# Shaping a nanobody against a HEPN domain protein

The starting design was a nanobody (VHH) set against a helical face of its target, a HEPN domain-containing protein. Every structure and binding outcome here came from computer prediction, and none was measured in an experiment.

Target: MGKELALAEIEIAEEKLEAFLDDRKAKRWANATVNLYFALEHAVKALLASVGIEPKSHEGVKIMFSMHFIKSGAVSPKIGRYLGNLYDRRTTAEYSPLRRSEFTEEEVKAYSEWVKEALLEILPLLNKNKVPADKIKYLIEKI

Starting nanobody: QVQLVESGGGLVQPGRSLRLSCAASGYTIRFRIPAWYRQAPGKQRELVASIGVGGNTEYADSVKGRFTISRDNGKNTVYLQMNSLKPEDTAVYYCNVEPKGYWGQGTQVTVSS

This is the structural model for those sequences.
């Protein structure tokens, strides 16, 4: 079923959050942005997997997340906006090497607040679907 | 302390235009996602438009093609250009800058013949 996949996605999200903490300490702001995006994306994929949905692309993730969790009212619409805006910014960080120095602490602080808010809404839903994410709960306090 | 001040509302005839402004202080909107919401009497507050960090926009279906959201990060201000106004656009319009959930007092837009 989707529980095994959901747990695997949670493990990846945890790794991305830990990598973000390292990036922030080392002031690697472009990398920090990339890892914040993937932490959120994998948490959303875990939630989708917990109800049997496995999208194959960022657009698929966004559409299915909206259809199953935002339009139902389970998750605030702003979380979808965070995911989309982080994706766009991550694309710059990964595919525009000359622009990586443009990323700043102020920008990353804003994105970390987005991810924290999103995870606070996602974790209760994962728990309701019997997908434990205790390490993410601990990591949220550090971001 | 964060303050959001909406302005530009009023009473207009159908088919006319209004431009709303939302000036933020105590809070920088540059890396945030400002949005306009509206609430008609007896209805729930609904998203009208939002504008992302990179300038990408989202609109409610009911306003697409008629309303345009924009931002001026240098003035820390968000705008909503409302063209071809209809009576169903009558509402209090609120500016919001996520994630903090700060709201202004709102500005009344009334579209009536």
């Amino acid at each position: 079923m989707g529980k095994e996949l959901a747990l695997a996605e949670i493990e990846i999200a945890e790794e991305k959050l830990e990598a973000f903490l390292d990036d922030r300490k080392a002031k690697r702001w472009a990398n920090a942005t990339v890892n914040l995006y993937f932490a959120l994306e994998h948490a959303v994929k875990a939630l989708l997997a917990s109800v049997g949905i496995e999208p194959k692309s960022h657009e698929g993730v966004k559409i299915m997340f909206s259809m199953h969790f935002i339009k139902s009212g389970a998750v605030s619409p702003k979380i979808g906006r965070y995911l989309g805006n982080l994706y766009d910014r991550r694309t710059t960080a990964e595919y525009s090497p000359l622009r990586r120095s443009e990323f700043t602490e102020e920008e990353v602080k804003a994105y970390s607040e987005w991810v924290k808010e999103a995870l606070l809404e996602i974790l209760p839903l994962l728990n309701k679907n019997k997908v434990p994410a205790d390490k993410i709960k601990y990591l949220i306090e550090k971001i | 302390q964060v303050q959001l001040v909406e302005s530009g509302g009023g009473l207009v005839q159908p088919g006319r235009s209004l431009r709303l402004s939302c000036a933020a202080s105590g809070y920088t909107i540059r890396f945030r996602i400002p949005a306009w919401y509206r609430q008609a009497p007896g209805k729930q507050r609904e998203l009208v438009a939002s504008i992302g960090v990179g300038g990408n926009t989202e609109y409610a279906d009911s306003v697409k093609g008629r309303f345009t959201i924009s931002r001026d990060n240098g003035k820390n201000t968000v705008y909503l250009q409302m063209n071809s106004l209809k009576p169903e656009d009558t509402a209090v319009y609120y500016c919001n800058v996520e994630p903090k959930g700060y709201w202004g007092q709102g500005t009344q837009v009334t579209v009536s013949s």

Residues are numbered sequentially along each chain, not by an antibody scheme. In the binder's CDR1 loop, Phe31 lay against target Glu106 and Glu107, Arg32 paired with target Glu113, and Ile33 nestled among target Arg81, Tyr82 and Trp114. Val53 in CDR2 made a backbone hydrogen bond to target Asn85 and, like Pro99 in CDR3, touched Trp114. Binder Tyr37 and Glu98 held Arg81 through a hydrogen bond and a salt bridge, respectively.

Each round modified the best design so far, called the template.

## Round 1: Positions 32 and 33

Leucine went in place of Arg32, which had contacted target Ala110 and Glu113, and lysine in place of Ile33, which had touched target Arg81, Tyr82 and Trp114. The binder bearing both was predicted to underperform the template. No reliable pose emerged. Lysine may have suited the aromatic, positively charged patch poorly, though losing the Glu113 salt bridge could also have mattered.

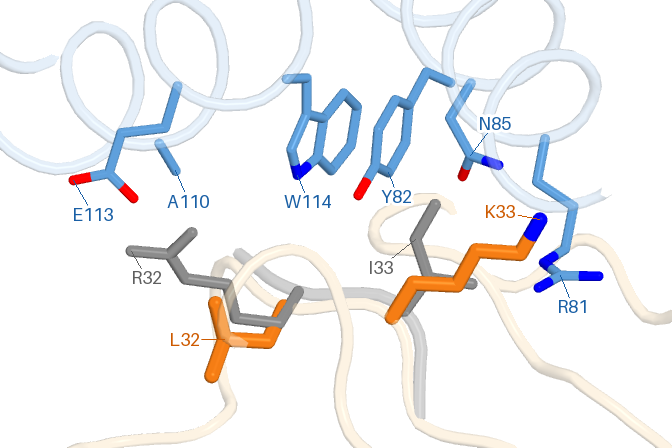
Leu32 and Lys33 overlaid on the earlier pose near target Arg81, Glu113 and Trp114, with old side chains gray, new ones orange and target residues blue. Throughout, dashed lines are the polar contacts of just the one model drawn; the text goes by what most predictions agree on, which may be fewer bonds.

## Round 2: Positions 31 and 50

Leucine went in place of Phe31, beside target Glu106 and Glu107, and glycine in place of Ser50, which had grazed target Arg81. Carrying these, the nanobody was predicted to be a stronger binder and became the template.

Leu31 kept both glutamate contacts. Binder Arg30 gained a salt bridge to target Glu106, Ile33 a backbone hydrogen bond to Arg81, and Asn56 a contact with target Asp88, while Arg32 lost its bridge. The loops may have settled better, but neither substitution could be credited alone.

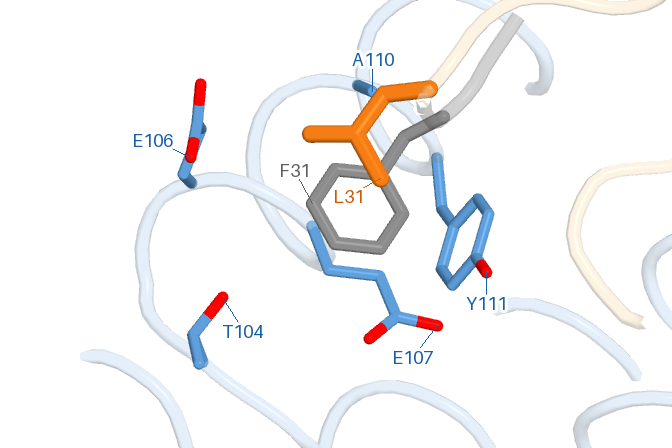
Leucine in place of Phe31, beside target Glu106 and Glu107.

## Round 3: Position 54

Alanine went in place of Gly54, which had brushed target Asp88 and Arg89. The prediction flagged this as probably far looser than the template. With no dependable pose, one could only infer that the loop, in this setting, needed glycine's small size or flexibility.

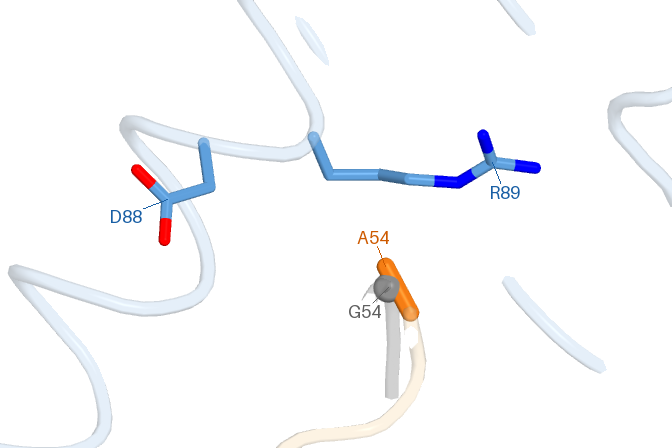
Alanine in place of Gly54, near target Asp88 and Arg89.

## Round 4: Position 50

Tyrosine went in place of Gly50, which had scarcely reached target Arg81. Versus the template, this was computed to bind better, and it was kept. Tyr50 rested against Arg81, plausibly because an aromatic ring offers arginine a broad, electron-rich surface. Binder Glu98 gained a salt bridge to Arg81 and Val53 packed against target Asn85, although Ile33 lost its backbone hydrogen bond.

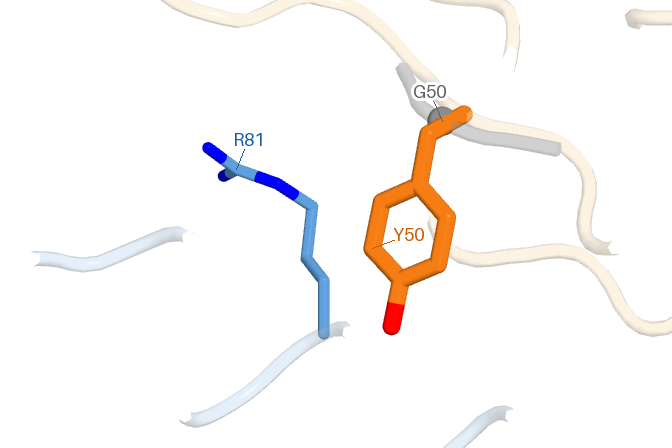
Tyrosine in place of Gly50, beside target Arg81.

## Round 5: Positions 53 and 54

Isoleucine went in place of Val53, which had engaged target Asn85 and Trp114, and aspartate in place of Gly54, lightly touching target Asn85, Asp88 and Arg89. The binder bearing them fell far short of the template in the prediction and could not be placed reliably. Crowding or repulsion from Asp88 may have contributed.

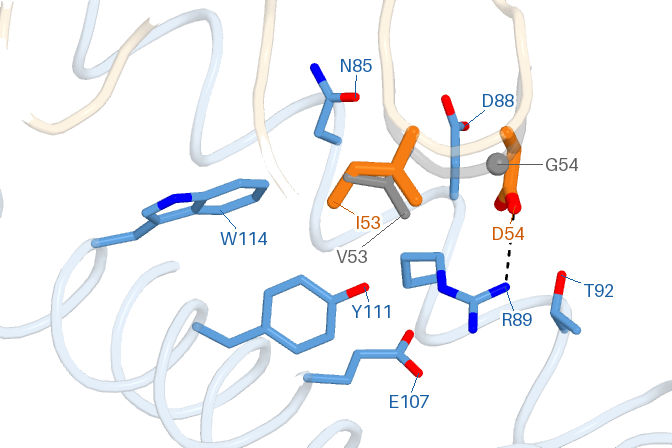
Binder substitutions Ile53 and Asp54, near target Asn85, Asp88 and Trp114.

## Round 6: Positions 33 and 56

Alanine went in place of Ile33, seated among target Arg81, Tyr82, Asn85 and Trp114, and serine in place of Asn56, against target Asp88. Carrying both, the nanobody was expected to be a much weaker binder. Its pose was uncertain. Shrinking Ile33 probably removed central packing, although that substitution was not tested alone.

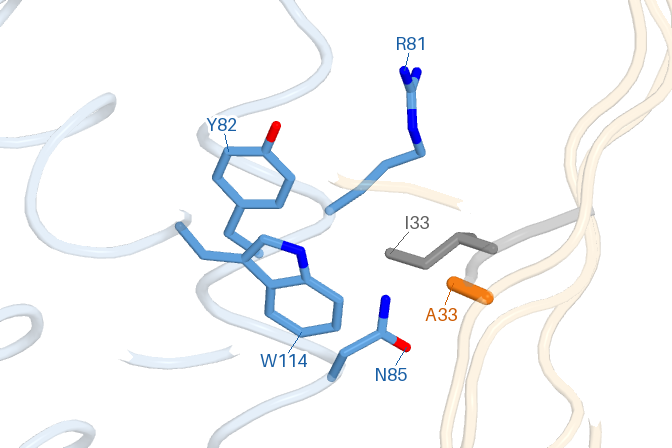
Alanine in place of Ile33, among target Arg81, Tyr82, Asn85 and Trp114.

## Round 7: Positions 54 and 56

Alanine went in place of Gly54 and aspartate in place of Asn56, both neighbors of target Asp88. The pair was flagged as probably far looser in the model. No convincing pose appeared. Aspartate could have repelled Asp88, but alanine alone had already been costly in round 3.

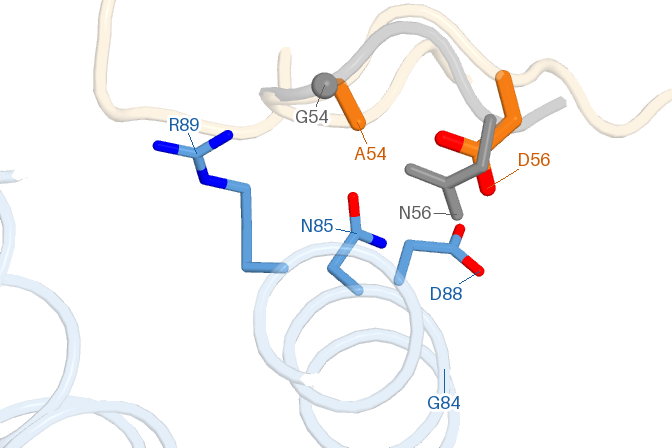
Binder substitutions Ala54 and Asp56, near target Asp88 and Arg89.

## Round 8: Position 56

Tyrosine went in place of Asn56, which had leaned on target Asp88. Versus the template, predicted binding improved, and the substitution was carried forward. Tyr56 retained that contact and added a hydrogen bond to target Lys62, suggesting a benefit from its larger surface and longer reach.

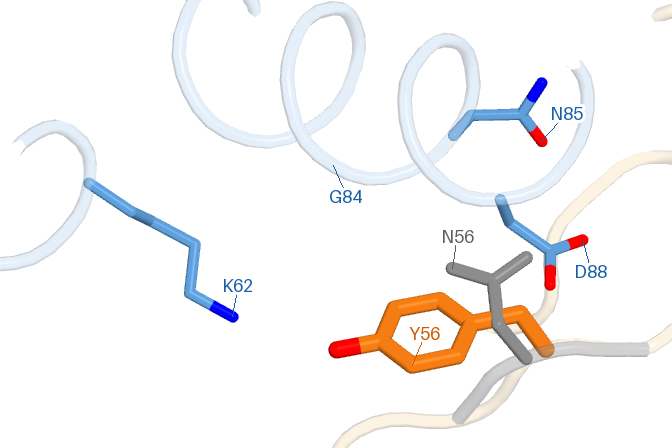
Tyrosine in place of Asn56, with target Lys62 and Asp88.

## Round 9: Position 50

Lysine went in place of Tyr50, the ring against target Arg81. The binder bearing it was predicted to underperform the template by a wide margin. No trustworthy pose resulted, plausibly because a packing partner for Arg81 had become a repelling positive charge.

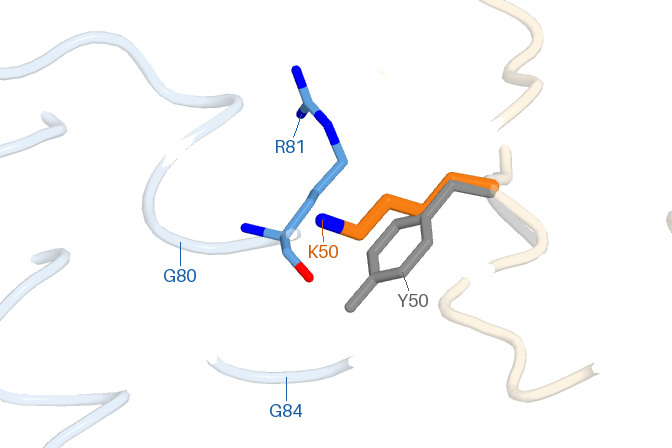
Lysine in place of Tyr50, overlaid on the earlier pose near target Arg81.

## Round 10: Positions 31 and 32

Arginine went in place of Leu31, against target Glu106 and Glu107, and methionine in place of Arg32, which had skimmed target Trp114. Carrying these, the design was modelled as a much weaker binder. Arg31 formed a salt bridge with Glu106 but no longer packed against Glu107, and Met32 found no lasting partner. The new charge pair apparently could not offset what was lost.

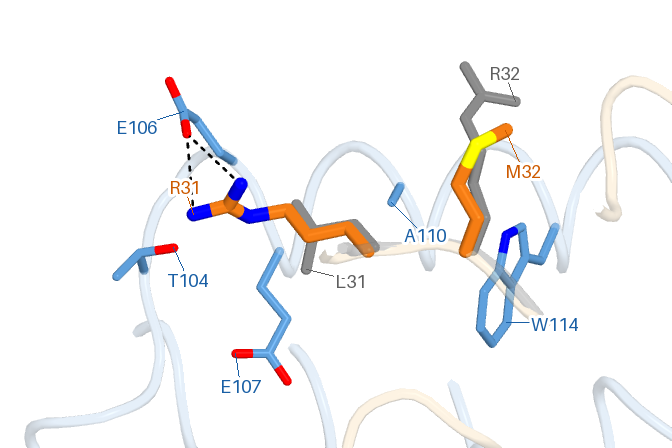
Binder substitutions Arg31 and Met32, with target Glu106, Glu107 and Trp114.

## Round 11: Position 31

Tyrosine went in place of Leu31, which had rested on target Glu106 and Glu107. The prediction marked it as probably much looser than the template. Tyr31 touched the same glutamates, while binder Arg30 lost its bridge to Glu106. The ring may have shifted the loop, but the contacts did not clearly explain so large a drop.

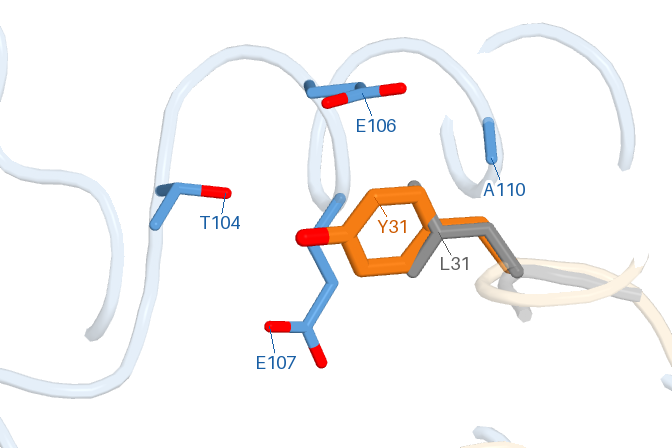
Tyrosine in place of Leu31, beside target Glu106 and Glu107.

## Round 12: Positions 54 and 99

Glutamine went in place of Gly54, at the edge of target Asn85, Asp88 and Arg89, and arginine in place of Pro99, against target Trp114. Versus the template, the pair was computed to bind worse.

Gln54 hydrogen-bonded to target Asp88, Arg89 and Thr92, and binder Ile33, Ala35 and Asn96 gained interactions with target Arg81. However, binder Arg99 made no stable contact and Glu98 lost its salt bridge. Those losses may have outweighed the new bonds.

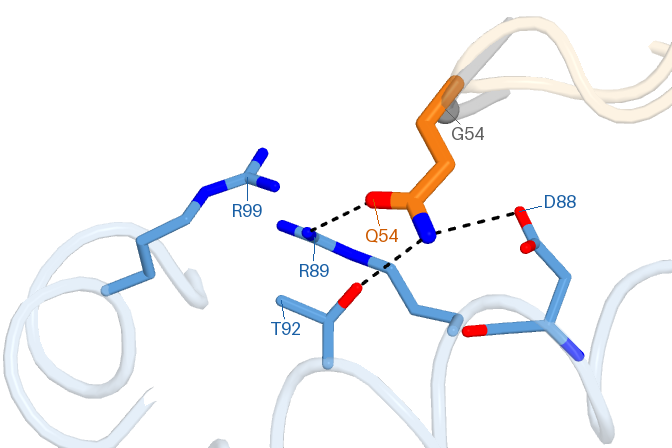
Glutamine in place of Gly54, with target Asp88, Arg89 and Thr92.

## Round 13: Positions 50 and 54

Serine went in place of Tyr50, on target Arg81, and arginine in place of Gly54, near target Asp88 and Arg89. The binder bearing both trailed the template in the prediction.

Ser50 still touched Arg81. Arg54 formed a salt bridge with target Glu102 but approached the target's positive Arg89 and Arg99. Despite polar gains elsewhere, binder Val53 lost its backbone bond to target Asn85. That loss, charge repulsion or the missing ring could each have contributed.

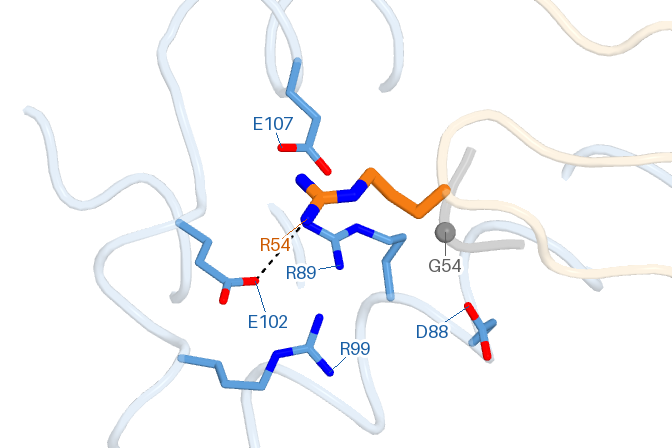
Arginine in place of Gly54, near target Arg89, Arg99 and Glu102.

## Round 14: Positions 53 and 98

Tyrosine went in place of Val53, which had contacted target Asn85 and Trp114, and leucine in place of Glu98, which had engaged target Lys78 and Arg81. Carrying them, the nanobody was expected to bind far more weakly. Its placement was unresolved. Tyrosine may have been too bulky, and leucine removed a charge that complemented the basic patch.

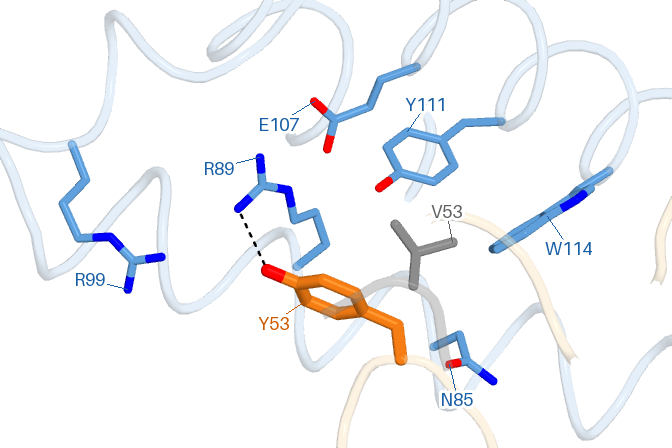
Tyrosine in place of Val53, near target Asn85 and Trp114.

## Round 15: Position 30

Lysine went in place of Arg30, the salt-bridge partner of target Glu106. The model flagged it as probably indistinguishable from the template, which stayed unchanged. Lys30 made no persistent target contact, suggesting that this bridge contributed little.

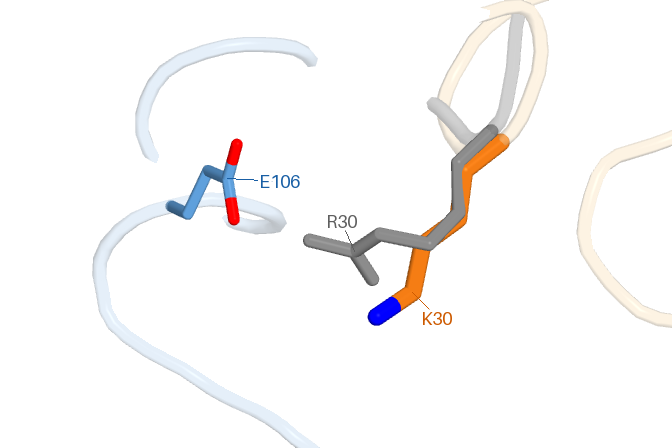
Lysine in place of Arg30, near target Glu106.

## Round 16: Positions 54 and 100

Alanine went in place of Gly54, which had grazed target Asn85, Asp88 and Arg89, and glycine in place of Lys100, which had no consistent target contact. Versus the template, the pair was predicted to bind far better, and both were kept.

Ala54 packed against Arg89, and binder Asn96 and the Ile33 backbone hydrogen-bonded to target Arg81. Binder Tyr56 lost its bond to target Lys62, and Glu98 its salt bridge. Because alanine had fared badly earlier, context apparently mattered: Gly100 may have let CDR3 resettle, or the acquired tyrosines may have helped accommodate Ala54.

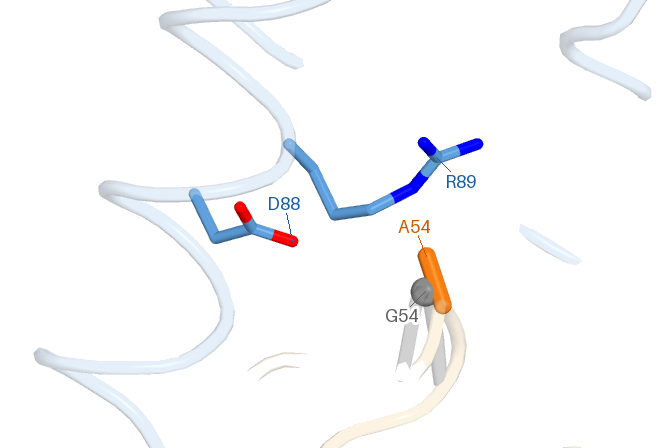
Alanine in place of Gly54, beside target Asp88 and Arg89.

## Round 17: Positions 33 and 34

Tryptophan went in place of Ile33, among target Arg81, Tyr82, Asn85 and Trp114, and tyrosine in place of Pro34, which had just reached Arg81. The binder bearing them was predicted to underperform the template severely. No reliable pose remained, perhaps because the large rings overfilled a snug site.

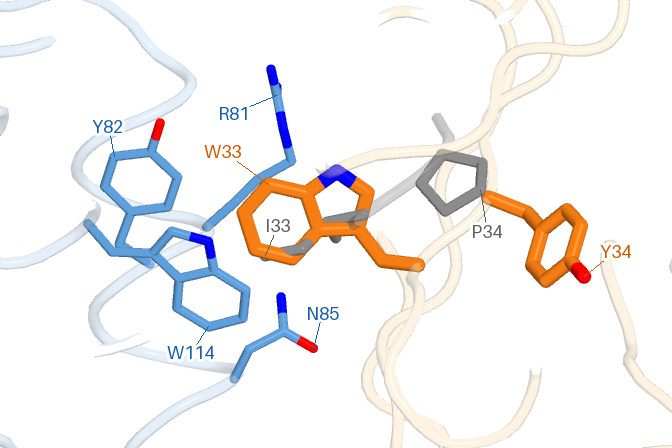
Binder substitutions Trp33 and Tyr34, near target Arg81, Tyr82 and Trp114.

## What this target wants

The best design came from round 16, carrying Leu31, Tyr50, Ala54, Tyr56 and Gly100. It was predicted to bind far better than the start, with a confidently modelled interface.

Final nanobody: QVQLVESGGGLVQPGRSLRLSCAASGYTIRLRIPAWYRQAPGKQRELVAYIGVAGYTEYADSVKGRFTISRDNGKNTVYLQMNSLKPEDTAVYYCNVEPGGYWGQGTQVTVSS

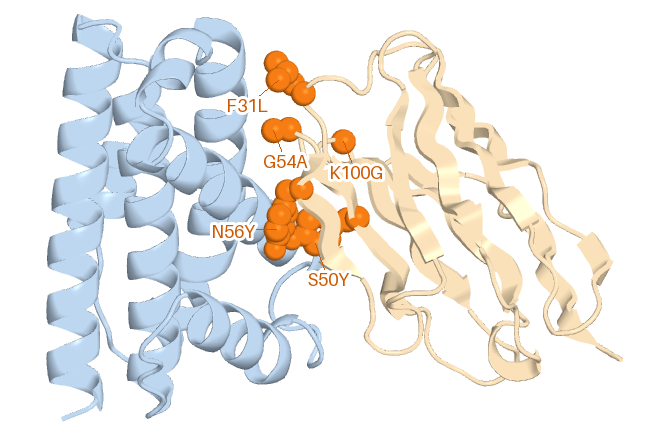
The final complex, with the target pale blue, the binder pale orange and side chains that differ from the start as orange spheres.

The predictions favored compact nonpolar side chains at the center, with binder Ile33, Val53 and Pro99 around target Trp114, and backbone hydrogen bonds to target Arg81 and Asn85. They favored tyrosine at binder position 50, joining Asn96 and Glu98 around Arg81, and at 56, against target Gly84 and Asp88. Leucine suited position 31, beside target Glu106 and Glu107. Binder Glu58 paired with target Lys62 and Arg30 with Glu106, though the latter bridge seemed dispensable.

Position 54 did best when small, with alanine succeeding only alongside Gly100 and both tyrosines. The predictions disfavored lysine near Arg81 and tyrosine at 31, as well as paired substitutions that resized Ile33, enlarged Val53 or put aspartate near Asp88. Overall, they appeared to reward a close fit more reliably than extra polar contacts.